# Reading an antibody interface on the Veg protein

A threonine sits in a loop of the Veg protein from Tissierellia, with a serine beside it and a phenylalanine flanking the pair on each side. Both chains of the starting antibody Fv meet the target at this residue.

Target sequence: MNTKEKLAMIKKVLGNNIGRKVSLTIRRSKEEYVEIKGVIEDVFTSFFTVEVETEEQKKRTVSYSYFDVLTSQVSLKAS

Starting design: VH: QITLKESGPTLVKPTQTLTLTCTFSGFSFSTLGLSISWIRQPPGKALEWLALITSKGAVLNNPSLKSRLTVTKDTSKNQVVLTMTNMDPVDTATYYCARGGKGDALDYWGQGTLVTVSS VL: DIQMTQSPSSLSTSVGDRVTITCRASQGIDDDLAWYQQKPGKAPKLLIYEATNLQSGVASRFSGSGSGTDFTFTISSLQPEDVATYFCQQLYLPPYTFGQGTKLEIK

Backbone model:
């Protein structure tokens, strides 16, 4: 499966899971990761959004490209 | 009836900060898949996409202008605000706000406001 | 950035003629393309989204086709009110770039 086909699949899967609770693993460096919880919020042509909870229990929206998922800069697992 | 309207100064001096407000009505800016974009068009030239903000506040900026742009919203006032720093005569253009709908295409546009940057 | 190149840059034709305008992307953009009409002194109006879908309230003489890199916008029978500049826009990767436009006139 080529890069274009993989990106299309990622977009389709995220679009089918709007509203789903997820655990995000975000790569900060080669060996350093941060895990946060969120809800898949919305899907656009080139990016998607996730609603996450900040340290003060405030919710905020963050965006990631589909390429960020393809390259494992961000990984999502259902929770 | 969906409407959008740009407001703000029409004349700005070089180095000053431009602030434009998009006031909209006729739709709920809480609907999934909606965004508000800012676009500009220099006289007689192509349109240039500047930025967008989603109904939930995610922002995406044109990388060529990244440090100069801030986009915010005030949902209670049906407003989206563009701030652009360090204005230069090359930034002279008509500035539009527009709604992103199906396929992220810009389905409703404001009338535009001409901003002239001159000493 | 994805460059969008329109052809021709201007076109003069007669009422009732078929009009064809093309847009080429510098890389594949799937069907993430919109077509707009802009009359002098006015904001653009969306005609076509996702390369082929007619926007609600737009006359059926307008159509779009293509995918990948090569896209075509067609007016099946030119009307006097269709005098305008036409733009494509890609929505595949930011910045969401526009074509330079095609100026359509009646002669």
């Amino acid at each position: 499966m080529n890069t274009k086909e993989k990106l299309a699949m990622i977009k389709k899967v995220l679009g089918n899971n709007i509203g789903r609770k997820v655990s995000l693993t975000i790569r900060r460096s080669k060996e350093e990761y941060v895990e946060i919880k969120g809800v898949i919020e919305d899907v656009f042509t080139s990016f998607f959004t996730v609603e996450v909870e900040t340290e003060e229990q405030k919710k905020r929206t963050v965006s990631y490209s589909y390429f960020d998922v393809l390259t494992s800069q961000v990984s999502l697992k259902a929770s | 009836q969906i409407t959008l309207k740009e407001s703000g100064p029409t004349l700005v001096k070089p180095t000053q900060t431009l602030t434009l407000t998009c006031t909209f009505s006729g739709f709920s800016f809480s609907t999934l898949g909606l965004s508000i974009s800012w676009i500009r068009q220099p006289p007689g030239k192509a349109l240039e996409w500047l930025a967008l903000i989603t109904s939930k506040g995610a922002v995406l900026n044109n990388p060529s202008l990244k440090s100069r742009l801030t986009v915010t919203k005030d949902t209670s006032k049906n407003q989206v605000v563009l701030t652009m720093t360090n204005m230069d005569p090359v930034d002279t253009a008509t500035y539009y706000c527009a709604r992103g709908g199906k396929g992220d295409a810009l389905d409703y546009w404001g009338q535009g406001t001409l901003v002239t940057v001159s000493s | 950035d994805i460059q969008m190149t329109q052809s021709p840059s201007s076109l003069s034709t007669s009422v009732g003629d078929r009009v064809t305008i093309t847009c080429r992307a510098s890389q594949g953009i799937d069907d993430d393309l919109a077509w707009y009409q802009q009359k002098p002194g006015k904001a653009p109006k969306l005609l076509i989204y996702e390369a082929t879908n007619l926007q609600s309230g737009v006359a059926s003489r307008f159509s779009g086709s293509g995918s990948g890199t090569d896209f075509t916008f067609t007016i099946s029978s030119l009307q006097p009110e269709d005098v305008a500049t036409y733009f494509c826009q890609q929505l595949y990767l930011p910045p969401y770039t526009f074509g330079q436009g095609t100026k359509l006139e009646i002669k």

Every effect described here comes from comparing how a model rates predicted interfaces, so structures and outcomes alike are computed, not measured. Antibody residues are marked heavy or light and numbered sequentially along each chain. Each variant is made from the best design so far and compared with it.

## Around the target's threonine loop

What happens when heavy Ala58 goes to Val and heavy Asp104 to Gln?

Result: The variant is predicted to bind much more weakly. In the starting design, heavy Ala58 in CDR-H2 grazes target Thr49, Thr61 and Ser63. Heavy Asp104 in CDR-H3 rests against target Phe44 and Thr45, hydrogen bonding to both the backbone and side chain of the threonine. The variant cannot be placed reliably on the target, and neither mutation can be blamed alone.

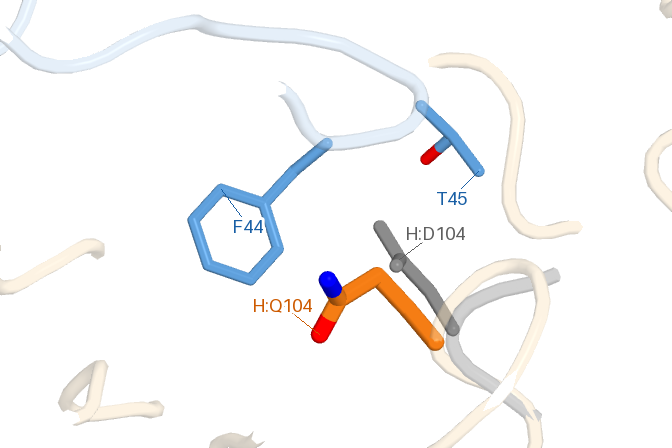
Heavy Asp104 to Gln near target Phe44 and Thr45, overlaid on the earlier pose, with the old side chain gray, the new one orange and target residues blue. Throughout, dashed lines are the polar contacts of just the one model drawn; the text goes by what most predictions agree on, which may be fewer bonds.

How does the design respond to heavy Asp104 to Pro, light Asp30 to Ile and light Leu91 to Phe?

Result: Together they are predicted to impair binding severely. Light Asp30 normally forms a salt bridge with target Lys4, while heavy Asp104 and the backbone of light Leu91 hydrogen bond to target Thr45. Proline and isoleucine cannot replace a carboxylate's bonds, a plausible cost, but the new contacts are uncertain.

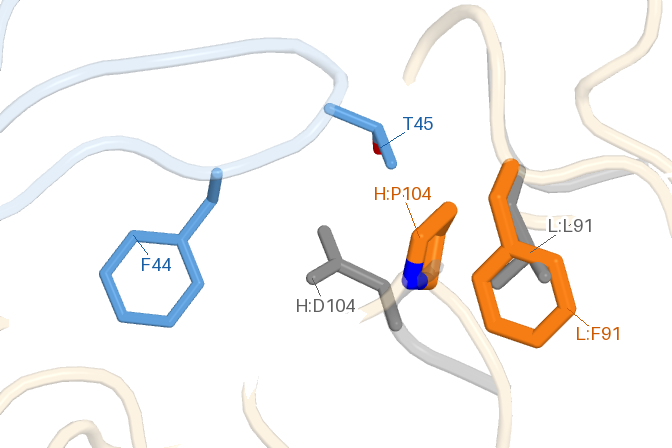
Heavy Asp104 to Pro and light Leu91 to Phe, overlaid on the earlier pose beside target Phe44 and Thr45.

What about heavy Leu34 to Tyr, heavy Leu52 to Ile and light Pro94 to Ile?

Result: Much weaker binding is predicted. Before the change, heavy Leu52 lies against target Phe47, while heavy Leu34 brushes target Phe44 and light Pro94 brushes target Ser46. Altered shapes beside the phenylalanines may spoil the fit, though there is no dependable structure to show it.

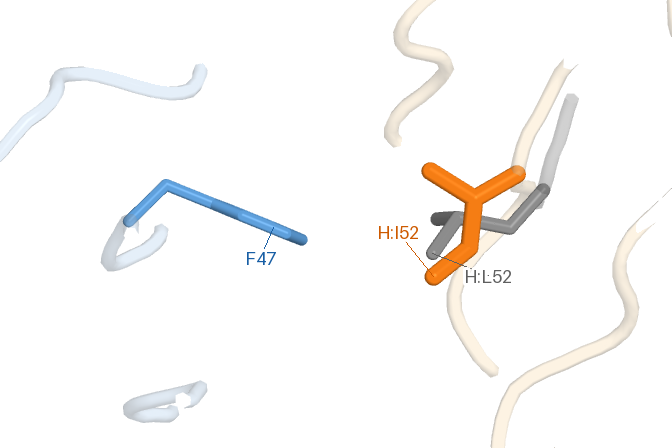
Heavy Leu52 to Ile beside target Phe47.

What does light Pro94 to Leu do alone?

Result: It is predicted to improve binding, and it is carried forward. This CDR-L3 position keeps its glancing contact with target Ser46 and now just reaches target Phe47. Leucine may cover a little of the hydrophobic ring, or removing proline may relax the antibody loop.

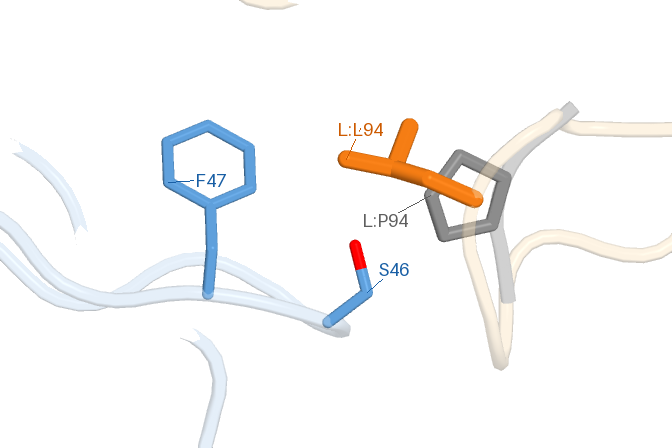
Light Pro94 to Leu with target Ser46 and Phe47.

How do heavy Leu32 to His and light Leu93 to Tyr fare?

Result: The variant is predicted to bind more tightly, and both mutations are kept. Heavy His32 in CDR-H1 lies against target Asp42 as leucine does, but adds a hydrogen bond to it. Light Tyr93, like its predecessor, only skims target Ser46. A polar ring beside an acid is the more visible explanation, although the mutations are not tested separately.

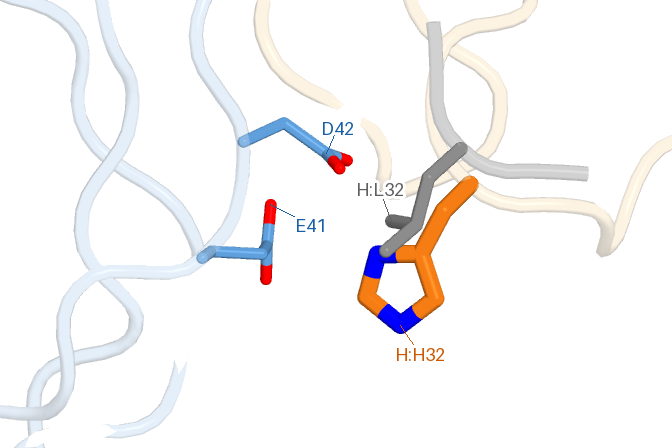
Heavy Leu32 to His with target Glu41 and Asp42.

What if the only mutation is heavy Asp104 to Ala?

Result: This is predicted to impair binding greatly, and no reliable complex emerges. Alanine lacks the carboxylate that accepts hydrogen bonds from the backbone and hydroxyl of target Thr45. Because the mutation stands alone, it suggests that these bonds anchor the interface.

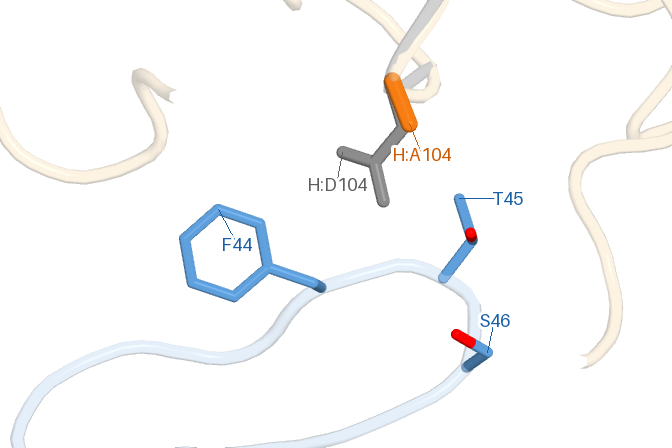
Heavy Asp104 to Ala, overlaid on the earlier pose with target Phe44, Thr45 and Ser46.

What follows from heavy Asp104 to Arg with light Leu91 to Arg?

Result: The variant is predicted to bind far more weakly. Both original residues hydrogen bond to target Thr45, the leucine through its backbone. Two long, positive side chains may crowd this spot and repel each other, but their positions cannot be modelled with confidence.

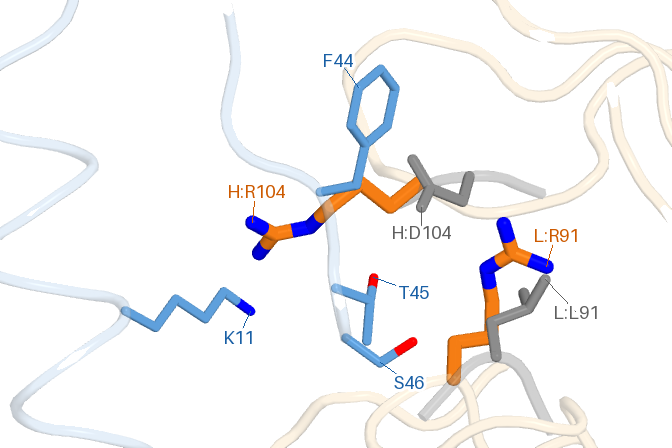
Heavy Asp104 to Arg and light Leu91 to Arg with target Lys11, Phe44, Thr45 and Ser46.

## The target's strands and the heavy chain loops

How does the combination of heavy Leu34 to Ile, heavy Ala58 to Val and light Asp30 to Val behave?

Result: It is predicted to bind more tightly and becomes the best design so far. Heavy Val58 settles against target Thr49 and Thr61, which alanine hardly reaches, and heavy Ile34 still just brushes target Phe44. Light Val30 gives up the salt bridge to target Lys4. Hydrogen bonds from heavy His32 to target Asp42 and from the heavy Lys56 backbone to target Thr61 also disappear. Closer packing on the threonines may outweigh these losses, though no variant isolates it.

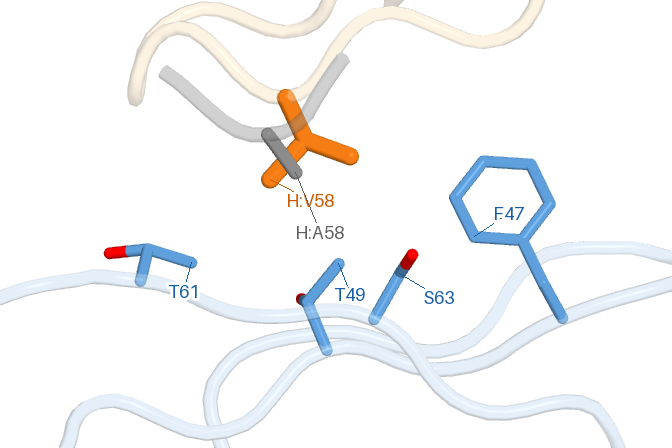
Heavy Ala58 to Val with target Phe47, Thr49, Thr61 and Ser63.

What comes of heavy Val58 to Phe with heavy Asp104 to Gly?

Result: The pair is predicted to impair binding sharply, leaving the docking uncertain. Glycine removes the side chain that holds target Thr45, and phenylalanine may be too large for valine's place against target Thr49 and Thr61. Either could be responsible.

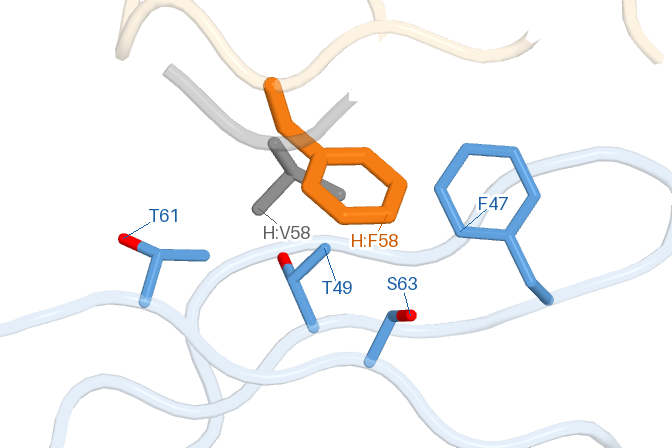
Heavy Val58 to Phe with target Phe47, Thr49, Thr61 and Ser63.

And heavy Val58 to Met by itself?

Result: This variant is predicted to bind much more weakly. Valine's contact with target Thr49 and Thr61 gives way to no trustworthy arrangement. Methionine is also hydrophobic but longer, so the space against these strands probably suits a compact side chain.

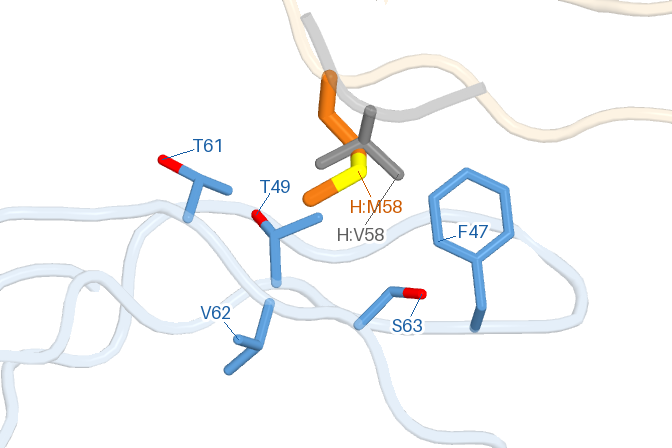
Heavy Val58 to Met with target Phe47, Thr49, Thr61, Val62 and Ser63.

What is the effect of heavy Gly33 to Leu?

Result: Binding is predicted to be far weaker. The glycine's backbone hydrogen bonds to target Asp42, whereas the leucine variant finds no convincing placement. A side chain here may block that close approach or change the shape of CDR-H1.

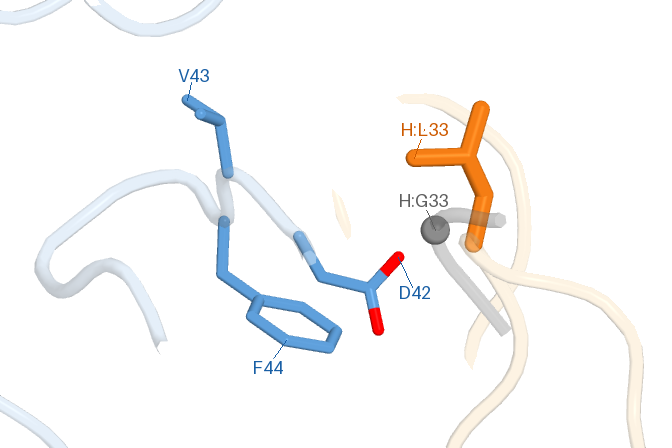
Heavy Gly33 to Leu with target Asp42, Val43 and Phe44.

Where do heavy Leu52 to Phe and heavy Asp104 to Thr lead?

Result: They are predicted to impair binding heavily. With the new contacts unresolved, chemistry offers two possible reasons. Phenylalanine adds bulk where leucine already meets target Phe47, and a neutral threonine is unlikely to reproduce aspartate's bonds to target Thr45.

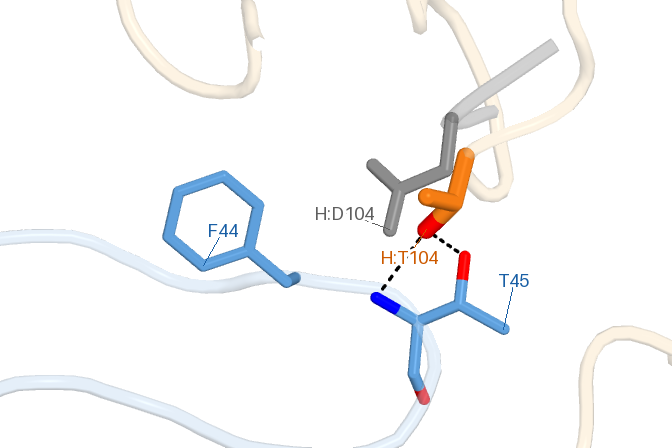
Heavy Asp104 to Thr with target Phe44 and Thr45.

## The light chain beside the target's helix

What do light Tyr92 to Thr and light Tyr93 to Phe change?

Result: Predicted binding is about the same, and the mutations are not kept. Light Thr92 loses tyrosine's faint contacts with target Lys4 and Leu7 but still grazes target Thr45 and Ser46. Light Phe93 skims target Ser46 as tyrosine does. Nearby, light Tyr96 loses a hydrogen bond to target Thr45, with no evident net cost.

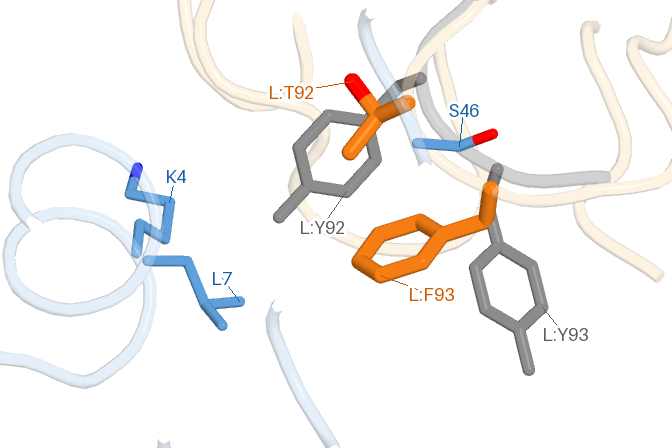
Light Tyr92 to Thr and light Tyr93 to Phe with target Lys4, Leu7 and Ser46.

How does light Tyr92 to Ile compare with the best design so far?

Result: It is predicted to bind much more weakly. Of tyrosine's faint contacts, isoleucine retains only target Ser46. Heavy His32 loses target Ile18 and the Glu41 backbone while regaining its bond to target Asp42, light Val30 meets target Lys4, and light Tyr96 loses its bond to target Thr45. That last loss also occurs in the threonine variant, so the contacts do not clearly explain the difference. The position may prefer a side chain with a polar group.

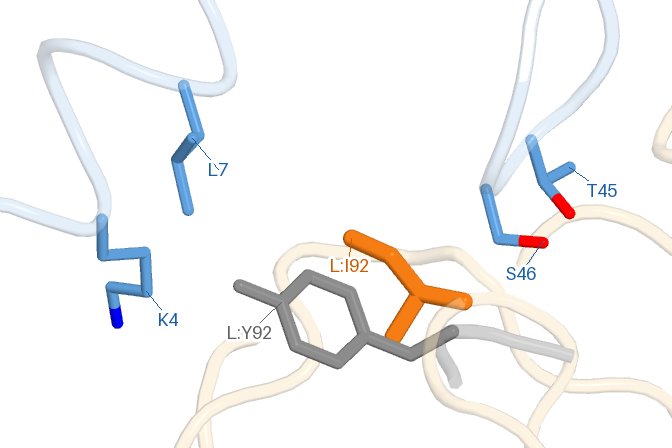
Light Tyr92 to Ile with target Lys4, Leu7, Thr45 and Ser46.

## The target's acidic patch and the adjoining loop

What happens with heavy His32 to Tyr and heavy Thr54 to Arg?

Result: These mutations are predicted to impair binding greatly. In the best design so far, heavy His32 rests on target Ile18 and Asp42 and hydrogen bonds to the target Glu41 backbone, while heavy Thr54 sits against target Phe44 and Phe47. Both replacements are larger and may not fit, although the modelled complex is too uncertain to tell.

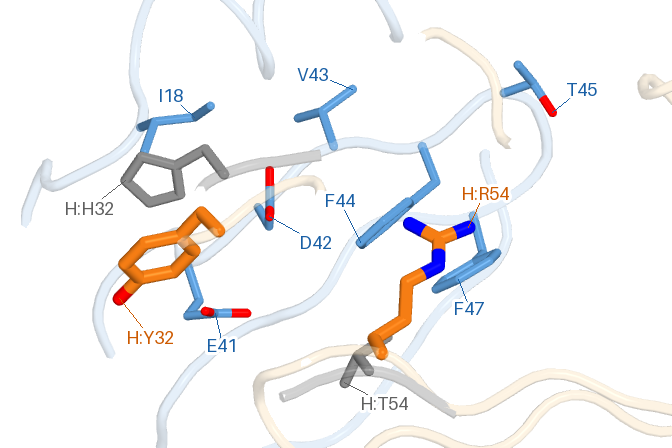
Heavy His32 to Tyr and heavy Thr54 to Arg, overlaid on the earlier pose near target Ile18, Glu41, Asp42, Phe44 and Phe47.

How about heavy Lys56 to Arg with light Leu91 to Ile?

Result: The variant is predicted to bind more weakly. Heavy Arg56 keeps lysine's contacts with target Glu41 and Thr61 and adds salt bridges to target Glu41 and Glu51. Light Ile91 leans on target Thr45 but loses the backbone hydrogen bond to it. Light Tyr96 also loses its bond to that threonine, while the heavy Gly103 backbone gains one. The rearrangement around target Thr45 may cost more than the salt bridges return.

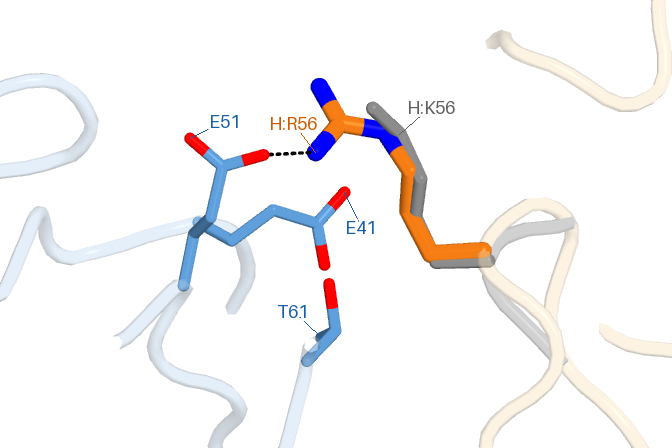
Heavy Lys56 to Arg with target Glu41, Glu51 and Thr61.

What do light Leu94 to Gly and light Tyr96 to Phe bring?

Result: Far weaker binding is predicted, with no dependable placement. Phenylalanine lacks the hydroxyl with which light Tyr96 bonds to target Thr45 and Ser46. Glycine removes a side chain that brushes target Ser46 and may loosen CDR-L3. Their contributions cannot be separated.

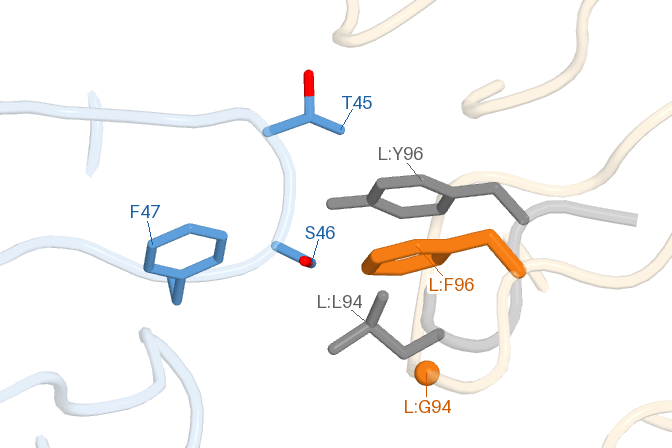
Light Tyr96 to Phe and light Leu94 to Gly with target Thr45, Ser46 and Phe47.

What does heavy Gly33 to Tyr do?

Result: It is predicted to impair binding severely. As with leucine, the complex cannot be modelled reliably. Both outcomes suggest that the backbone bond to target Asp42 leaves little room for a bulky side chain.

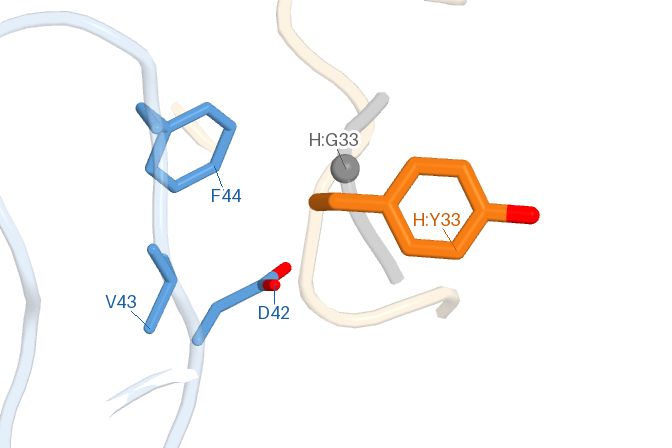
Heavy Gly33 to Tyr, overlaid on the earlier pose with target Asp42, Val43 and Phe44.

## The whole interface

The best design overall carries heavy Leu32 to His, Leu34 to Ile and Ala58 to Val, together with light Asp30 to Val, Leu93 to Tyr and Pro94 to Leu. It is predicted to bind much more tightly than the starting design, and its interface is modelled with confidence.

Final design: VH: QITLKESGPTLVKPTQTLTLTCTFSGFSFSTHGISISWIRQPPGKALEWLALITSKGVVLNNPSLKSRLTVTKDTSKNQVVLTMTNMDPVDTATYYCARGGKGDALDYWGQGTLVTVSS VL: DIQMTQSPSSLSTSVGDRVTITCRASQGIVDDLAWYQQKPGKAPKLLIYEATNLQSGVASRFSGSGSGTDFTFTISSLQPEDVATYFCQQLYYLPYTFGQGTKLEIK

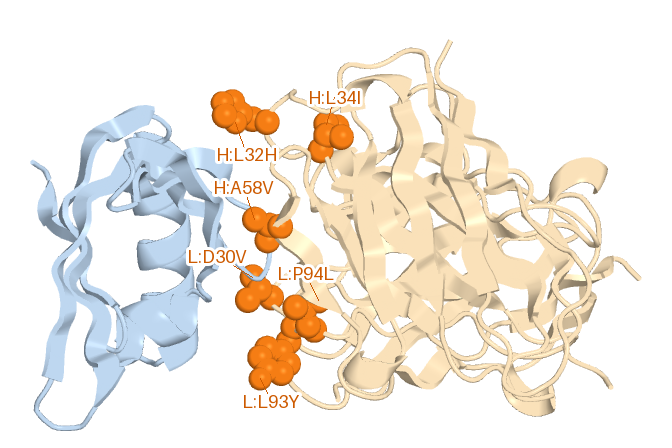
The whole final complex, with the target pale blue, the antibody pale orange and the side chains that differ from the start as orange spheres.

The predictions favor a binder that surrounds target Thr45 with hydrogen bond partners: the carboxylate of heavy Asp104, the backbone of light Leu91 and the hydroxyl of light Tyr96, which also reaches target Ser46. Light Asp32 lies against the same threonine and forms a salt bridge with target Lys11. Beside this polar center, the modest, uncharged side chains of heavy Leu52, Thr54 and Leu60 cover the target's Phe44 and Phe47 patch, and leucine is preferred to proline at light position 94.

Along the strands, the predictions favor glycine at heavy position 33 and a compact hydrophobic residue such as valine at heavy position 58. Histidine appears to suit heavy position 32 beside the target's acids, with heavy Lys56 resting on target Glu41 and Thr61. The changes to avoid are replacing heavy Asp104, adding bulk at heavy position 33, extending heavy position 58 to a long side chain and putting isoleucine at light position 92. Close fit and the bonds around the threonine loop appear to matter more to predicted binding than extra salt bridges.